Scientist: The target is a DUF4183 domain-containing protein from Bacillales.

Target sequence: MENMFSSKKASFIPQPFLSLPKAQCGPKRLFIHPQQVDALTFYTLSDGQKRVYASIDALHGHGTNIILNPDEVSYMNLFINGILQSKQSYDVINGQLVIHTEDVPIKGTPIILQMLSIR

Starting nanobody: QVQLVESGGGLVQTGDSLRLSCAASGRTDYILNMGWFRQAPGKERELVAAIMVASGITYYADFAKGRFTISRDNAKNMLYLRMSSLKPEDTAVYYCAAEGVKPRSRGGKTEDYWGQGTQVTVSS

Backbone model:
């Protein structure tokens, strides 16, 4: 049976995947097509209690207030207090960042989600 | 684990209002979504209203729009459903439900939690 909330089909912005040049011969300089990297960075501060963050939690004036889902980007990095976190320490589900660290980050700790799209 | 306990059901008359409450306890810091479902005799369980915990965005089934209001008190971990202009067709068992992320799960696995349900009966 479907999850009670999973029947809502989220209309996600399609993740554009850059069509890489397939040039395999000749001088490498002539065949190297630079990949375009779009970076969106979501900034927030821990309140010392929450593990689930949404766009409304965005720190004003810093980065984006948008949290993209994993299927909308090429890669994600999470930084807590400037320290890169393992992929097992968080999830992004339906525009919500979920922190799995053993303890909730101390109030005021910067939480930064970097969302990269390679085109 | 999350435990959900509903209260506030009962017998009311057509046109009355009623407020259901749901107390959440346990690992509530992993809850993504909460909602109310109902099941009338001989019918399938159906969504009444839902709220995304972090954003506060709400969703209502068509039959609930304009009559029912979902709200949440984050500090108390309480979910509410205010039902007004009740009709006999609203008679059902009402369930509080939550969708939470399993701690340290792989791939963002989620789990559903359900309360025991509370009976709402609307007489003519």
């Amino acid at each position: 049976m479907e999850n009670m909330f999973s029947s809502k089909k989220a209309s996600f912005i399609p993740q554009p995947f850059l069509s890489l040049p397939k040039a395999q011969c000749g001088p490498k300089r002539l065949f190297i097509h630079p990949q375009q990297v779009d970076a969106l960075t979501f900034y927030t501060l821990s309140d010392g209690q929450k593990r689930v963050y949404a766009s409304i939690d965005a720190l004003h004036g810093h980065g984006t207030n948008i949290i993209l889902n994993p299927d909308e980007v090429s890669y994600m990095n999470l930084f807590i207090n400037g320290i890169l976190q393992s992929k097992q320490s968080y999830d992004v589900i339906n525009g919500q960042l979920v922190i799995h660290t053993e303890d909730v980050p101390i109030k005021g700790t910067p939480i930064i989600l970097q969302m990269l799209s390679i085109r | 684990q999350v435990q959900l306990v509903e209260s506030g059901g009962g017998l009311v008359q057509t046109g009355d209002s009623l407020r259901l409450s749901c107390a959440a306890s346990g690992r509530t810091d992993y809850i993504l979504n909460m909602g109310w479902f109902r099941q009338a005799p001989g019918k399938e369980r159906e969504l009444v209203a839902a709220i995304m915990v972090a954003s506060g965005i709400t969703y209502y089934a068509d039959f609930a729009k304009g009559r029912f209001t979902i709200s949440r008190d984050n500090a108390k971990n309480m979910l509410y459903l205010r039902m007004s202009s009740l009709k006999p067709e609203d008679t059902a068992v009402y369930y509080c439900a939550a969708e939470g992320v399993k701690p340290r799960s792989r791939g963002g696995k989620t789990e559903d939690y359900w309360g025991q349900g509370t009976q709402v009966t609307v007489s003519s």

Colleague: All structures and binding outcomes here come from computation, not measurement.

Scientist: Numbering each chain sequentially, what happens to the nanobody with isoleucine in place of Tyr30 and valine in place of Leu32?

Colleague: That mutant is predicted to weaken binding. In CDR1, Tyr30 hydrogen-bonds to the target's Arg51 and rests against Val98 and His100, while Leu32 nestles among the target's Val52, Ile93 and Gln96. The mutant cannot be placed reliably, but shorter side chains plausibly leave gaps, and isoleucine has no hydroxyl.

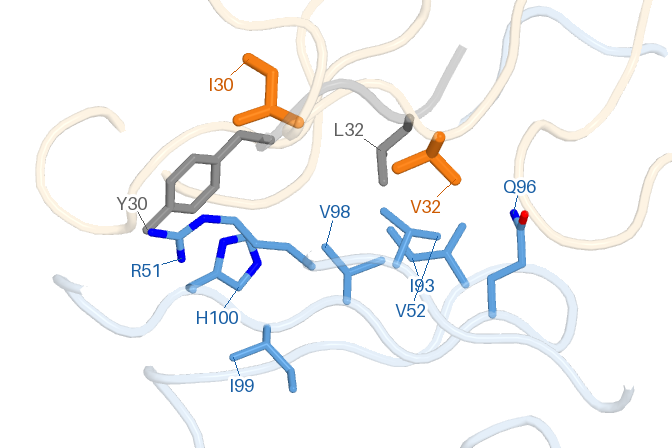
The Tyr30 and Leu32 replacements near target Arg51, Val52 and Ile93, with old side chains gray, new ones orange and target residues blue. The close-ups each come from a single predicted structure, whose polar contacts are dashed; only those that persist from model to model count as bonds in the text.

Scientist: What about asparagine in place of Tyr30, with glycine in place of Ser55?

Colleague: Binding is predicted to weaken, and the pose is uncertain. Ser55, in CDR2, only grazes the target's Ala54 and Ile56. Asparagine can form hydrogen bonds, but may lack the reach and broad surface of tyrosine.

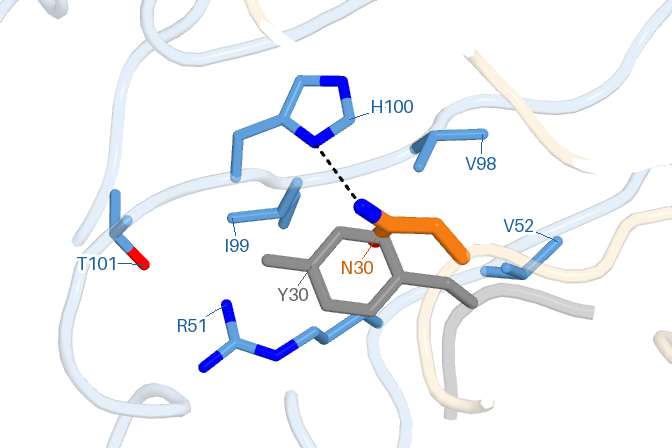
Asparagine in place of Tyr30, near target Arg51, Val98 and His100.

Scientist: And serine in place of Tyr30, with lysine in place of Asp112?

Colleague: This too is predicted to weaken binding, with no dependable pose. Serine keeps a hydroxyl but drops the ring, and lysine reverses the charge of a CDR3 residue lying against the target's Met4. Either could be responsible.

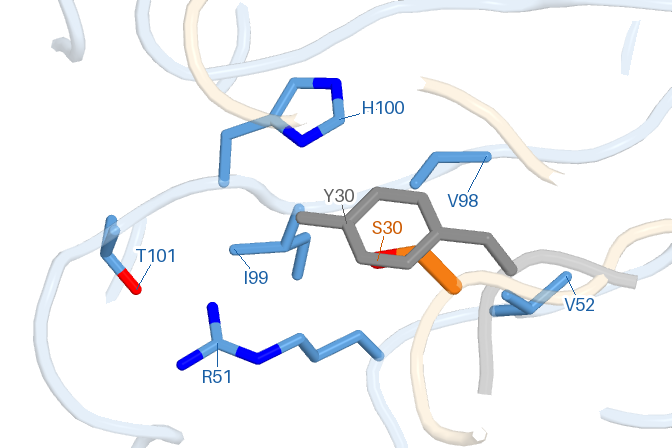
Serine in place of Tyr30, near target Arg51, Val98 and His100.

Scientist: How about serine in place of Asp29 and asparagine in place of Val101?

Colleague: The pair is predicted to strengthen binding and becomes the current lead. Ser29 still touches the target's Arg51, though the salt bridge is gone. In CDR3, Val101 lies against the target's Ile93, Val98 and His100. Asn101 keeps the Ile93 and Val98 contacts and hydrogen-bonds to Asp91 and His100. A small amide seems suited to this partly polar patch, though its effect cannot be separated from the serine's.

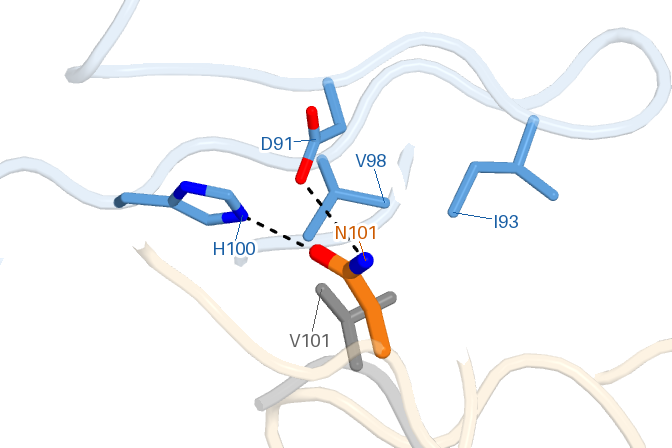
Asparagine in place of Val101, beside target Asp91, Ile93, Val98 and His100.

Scientist: On that lead, what do asparagine in place of Lys102 and proline in place of Gly108 do?

Colleague: They are predicted to weaken binding sharply. Both original CDR3 residues brush the target's Asp91, and Gly108 also skims Ile93. No trustworthy pose emerges, but proline might deny the loop a shape that glycine allows.

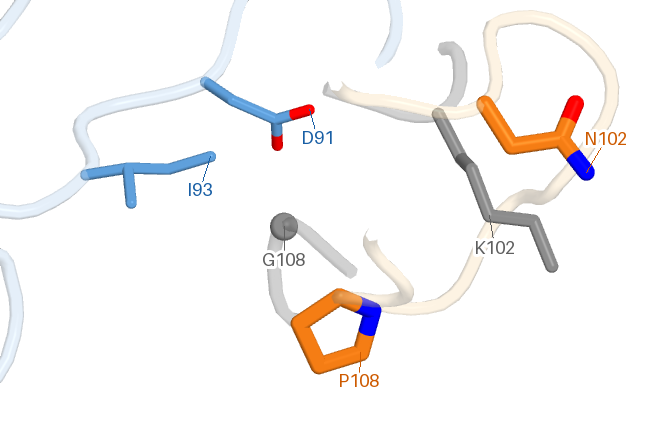
The Lys102 and Gly108 replacements overlaid on the earlier pose, near target Asp91 and Ile93.

Scientist: Suppose we take threonine in place of Tyr30 and tyrosine in place of Asn101?

Colleague: Predicted binding weakens greatly, leaving the placement unresolved. This removes the ring lying against the target's Arg51, Val98 and His100, along with the amide that bonds to Asp91 and His100. Tyrosine may also be too bulky where valine and asparagine fit.

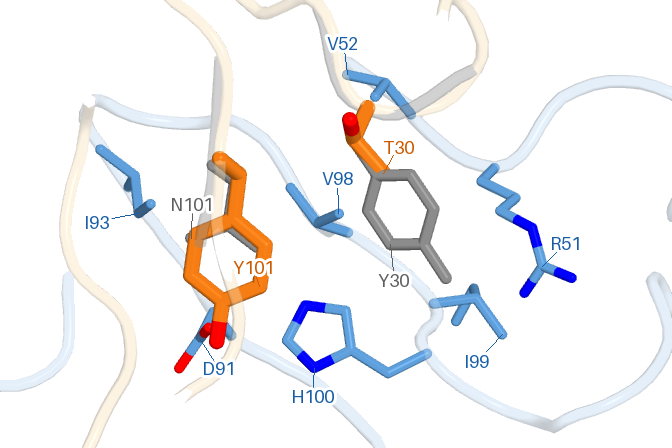
The Tyr30 and Asn101 replacements overlaid on the earlier pose, near target Arg51, Asp91 and His100.

Scientist: What of threonine in place of Pro103, with tyrosine in place of Gly108?

Colleague: That mutant is predicted to weaken binding and has no reliable pose. Pro103 lightly touches the target's His100, and Gly108 lies at the edge of Asp91 and Ile93. Proline and glycine both shape backbones, so a disturbed CDR3 is one possibility.

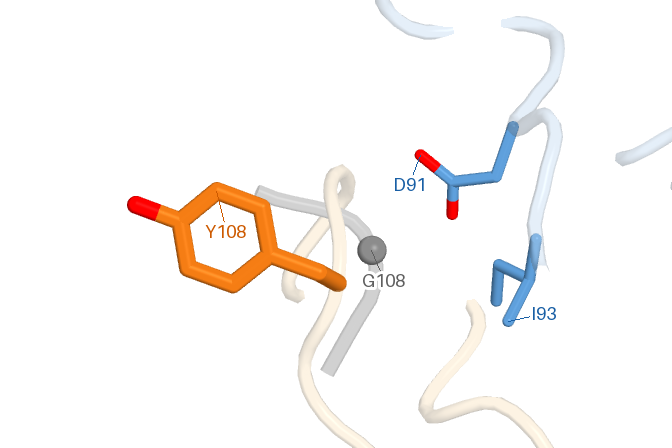
Tyrosine in place of Gly108, overlaid on the earlier pose near target Asp91 and Ile93.

Scientist: And phenylalanine in place of Ala54, again with threonine in place of Pro103?

Colleague: A large weakening of binding is predicted. The nanobody's Ala54, in CDR2, sits against the target's loop at Val52, Tyr53 and Ala54, where a ring may not fit. The pose is doubtful, however, and losing Pro103 may contribute.

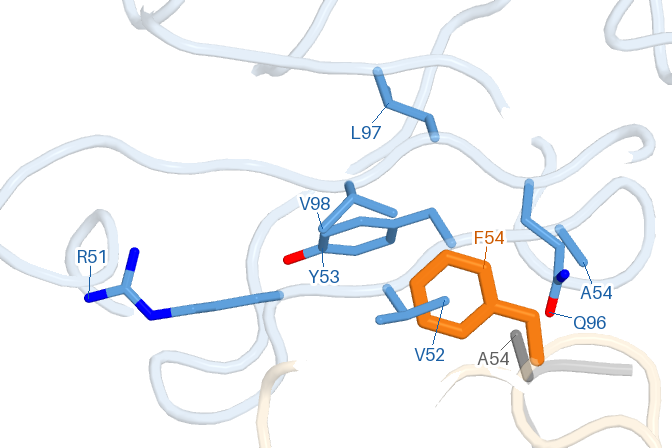
Phenylalanine in place of Ala54, overlaid on the earlier pose near target Val52, Tyr53 and Ala54.

Scientist: How does the nanobody fare with methionine in place of Leu32 and leucine in place of Val53?

Colleague: The replacements are predicted to weaken binding. Met32 keeps the target's Ile93 and Gln96 but trades Val52 for Val98, while Leu53 loses valine's faint touch on Gln96. Branched leucine may fill the space at position 32 better than a flexible, unbranched chain.

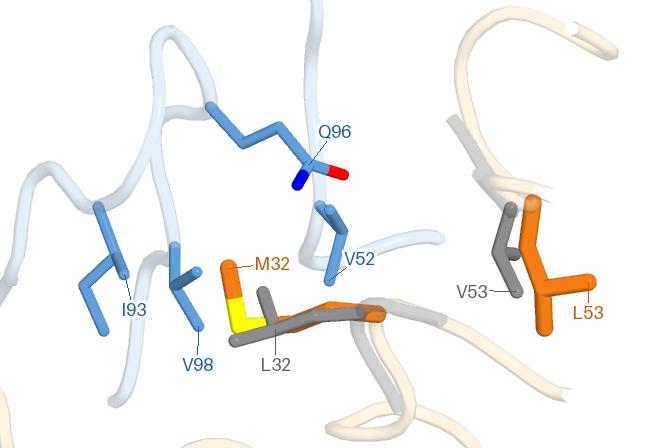
The Leu32 and Val53 replacements, near target Val52, Ile93, Gln96 and Val98.

Scientist: What about serine in place of Gly100 and serine in place of Arg106?

Colleague: Together they are predicted to strengthen binding, making this the current lead. Neither CDR3 position holds a lasting contact with the target, before or after. The pose shifts, though: the nanobody's Tyr30 regains its hydrogen bond to target Arg51, missing in the previous lead, and its Asn33 and Phe37 settle against target Phe5 and Met4, respectively. The benefit is presumably indirect, perhaps through loop shape.

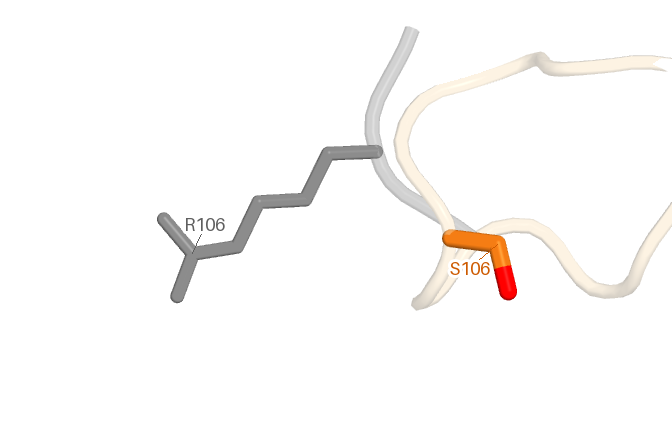
Serine in place of Arg106, with the old binder overlaid on the new pose and no target residue close enough to draw.

Scientist: Then threonine in place of Ile57, with asparagine in place of Asp112?

Colleague: Predicted binding is essentially unchanged, so the current lead stays. Position 57 makes no steady contact either way, and Asn112 lets go of the target's Met4. As the pose moves, the nanobody's Asn33 and Phe37 lose their contacts in the target's Met4 and Phe5 segment, while its Thr110 meets target Ile93. These changes may offset each other.

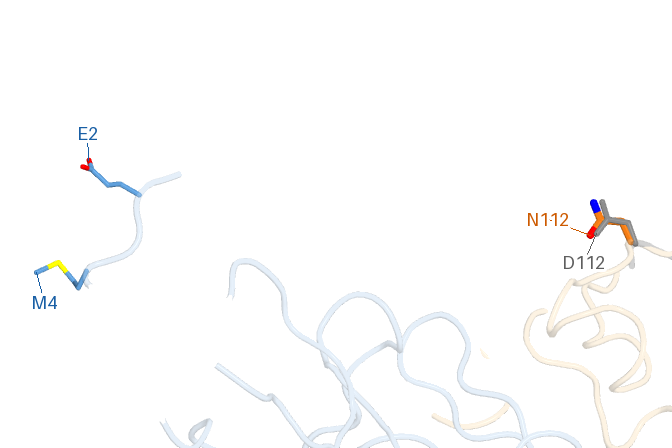
Asparagine in place of Asp112, with target Glu2 and Met4.

Scientist: And threonine in place of Ser55, with tyrosine in place of Asp112?

Colleague: This combination is predicted to weaken binding. Tyr112 gives up the target's Met4, and Thr55 grazes target Ala54 but no longer Ile56. In the shifted pose, the nanobody's Pro103 gains contact with target His100, but its Phe37 leaves Met4 and its Ala54 leaves Val52 and Tyr53. That loosening of CDR2 may be the costly part.

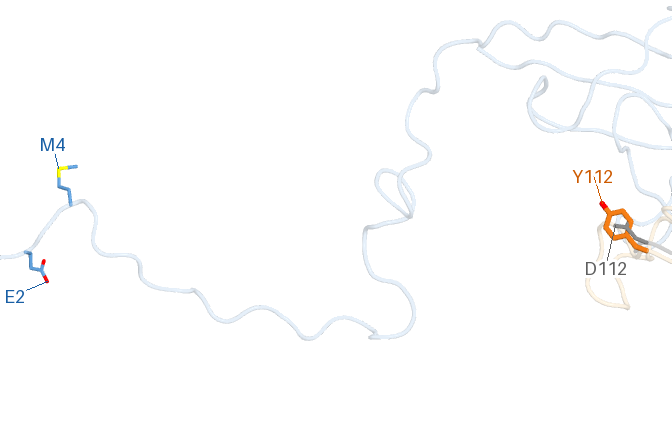
Tyrosine in place of Asp112, with target Glu2 and Met4.

Scientist: What comes of proline in place of Leu32 and phenylalanine in place of Tyr113?

Colleague: Binding is predicted to weaken severely, with no credible placement. Tyr113 only skims the target's Met4, whereas Leu32 fits against Val52, Ile93 and Gln96. Proline is the likelier cause, since it shortens that side chain and constrains CDR1, but it is not tested alone.

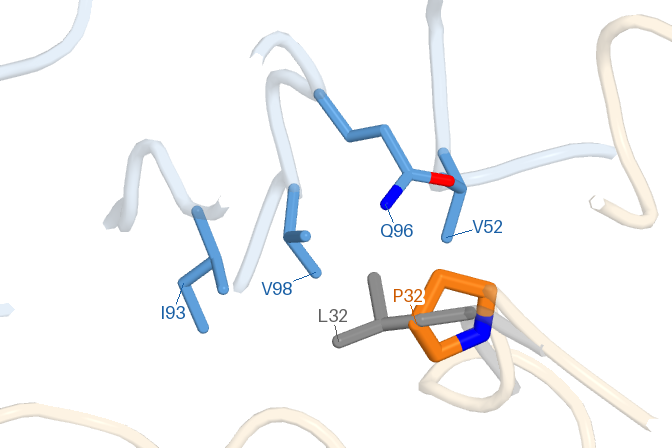
Proline in place of Leu32, overlaid on the earlier pose near target Val52, Ile93 and Gln96.

Scientist: How about proline in place of Lys102, with asparagine in place of Asp112?

Colleague: This mutant is predicted to strengthen binding and takes over as the current lead. Pro102 loses lysine's slight contact with target Asp91 but still brushes His100. The pose shifts, and the nanobody's Asn101 adds a backbone hydrogen bond to that histidine while Pro103 presses against it. The nanobody's Asn112, Asn33 and Phe37 release the target's Met4 and Phe5 segment. Asn112 brings no net gain when paired with Thr57, so I suspect the proline, perhaps by steadying CDR3.

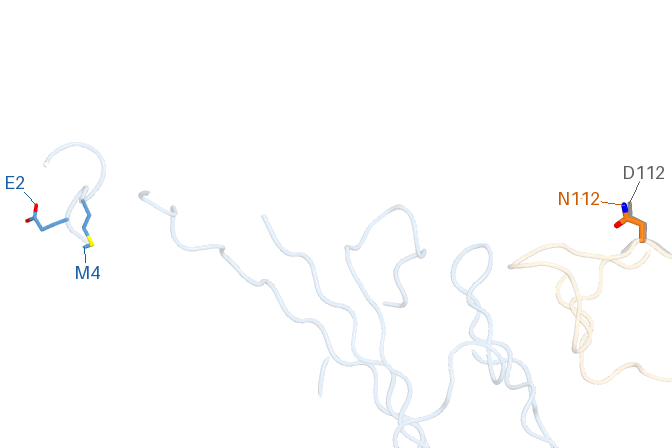
Asparagine in place of Asp112, shown with target Glu2 and Met4.

Scientist: What about glycine in place of Asn33 and glutamate in place of Thr110?

Colleague: They are predicted to weaken binding greatly, and the pose is unreliable. Asn33 just reaches the target's Gln96, and Thr110 its Ile93. Such light contacts explain little, although glycine could loosen CDR1 and a charge may sit poorly beside isoleucine.

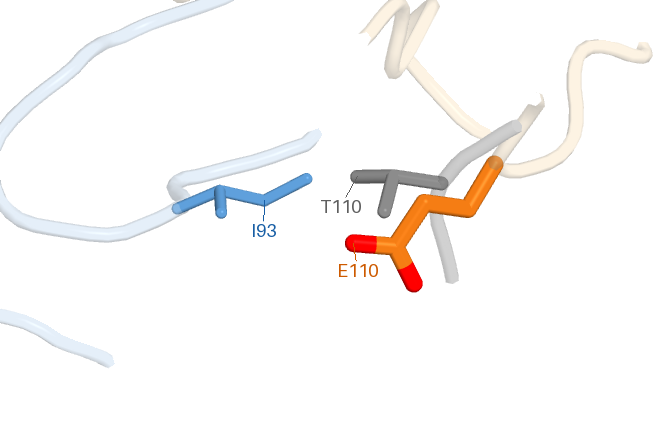
Glutamate in place of Thr110, overlaid on the earlier pose near target Ile93.

Scientist: And phenylalanine in place of Val53, with aspartate in place of Gly108?

Colleague: The prediction is that they weaken binding. Phe53 grazes the target's Gln96 just as valine does, while Asp108 loses glycine's light contact with Asp91 and Ile93. The nanobody's Leu32 also comes away from target Val52. Every mutant replacing Gly108 falls behind, which may reflect a need for glycine's small size and flexibility, though each carries another replacement.

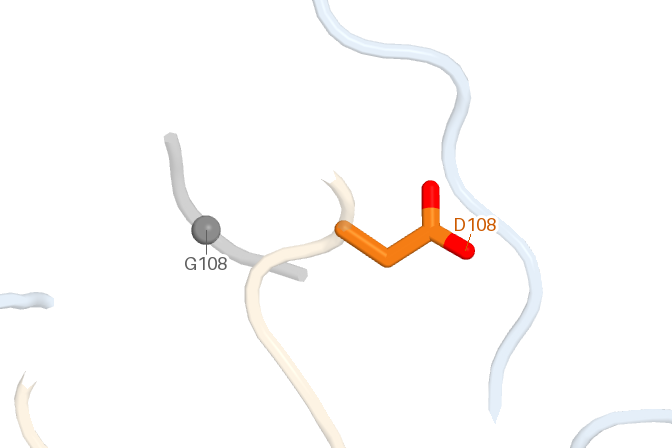
Aspartate in place of Gly108, with the old binder overlaid on the new pose and no target residue close enough to draw.

Scientist: What happens with valine in place of Ile31 and glutamine in place of Pro103?

Colleague: Predicted binding weakens substantially, without a convincing pose. Ile31 has only a glancing contact with the target's Val52, but Pro103 now rests against His100. Losing its ring may cost both that contact and loop rigidity.

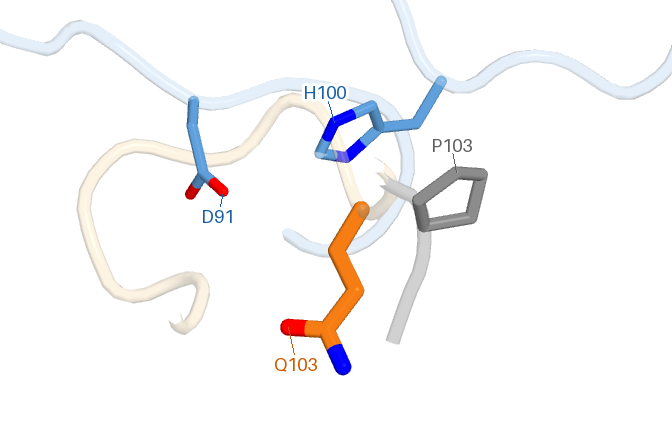
Glutamine in place of Pro103, overlaid on the earlier pose near target Asp91 and His100.

Scientist: Which design is best overall?

Colleague: The current lead, carrying Ser29, Ser100, Asn101, Pro102, Ser106 and Asn112. It is predicted to bind far more strongly than the starting nanobody, with moderate confidence in the modelled interface.

Its sequence is: QVQLVESGGGLVQTGDSLRLSCAASGRTSYILNMGWFRQAPGKERELVAAIMVASGITYYADFAKGRFTISRDNAKNMLYLRMSSLKPEDTAVYYCAAESNPPRSSGGKTENYWGQGTQVTVSS

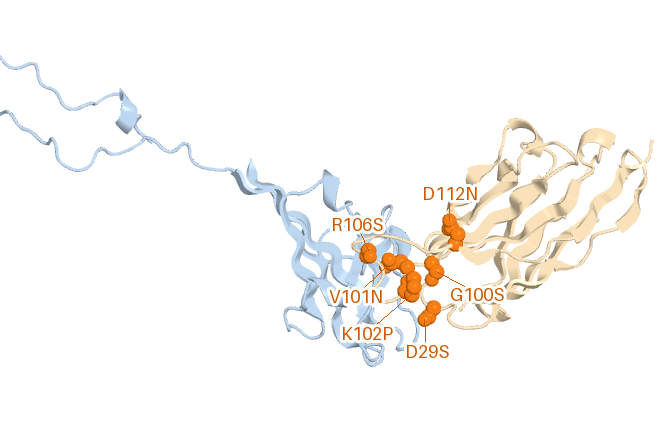
The final complex, with the target pale blue, the binder pale orange and side chains that differ from the start as orange spheres.

Scientist: So what does this target want from a binder?

Colleague: The predictions favor covering the target's loop from Arg51 to Ala54 and its patch of Asp91, Ile93, Gln96, Val98 and His100. On the nanobody, that means a hydrogen-bonding aromatic at 30 for Arg51, leucine at 32 for Val52 and Ile93, methionine at 52 against Gln96, and a small residue at 54. In CDR3, they favor a compact amide at 101 for Asp91 and His100, followed by prolines at 102 and 103. The salt bridge to target Arg51 and close contact with Met4 and Phe5 appear dispensable. They disfavor shrinking the nanobody's Tyr30 or Leu32, adding bulk at 53, 54 or 101, and replacing Pro103 or Gly108, though all these lessons rest on paired replacements.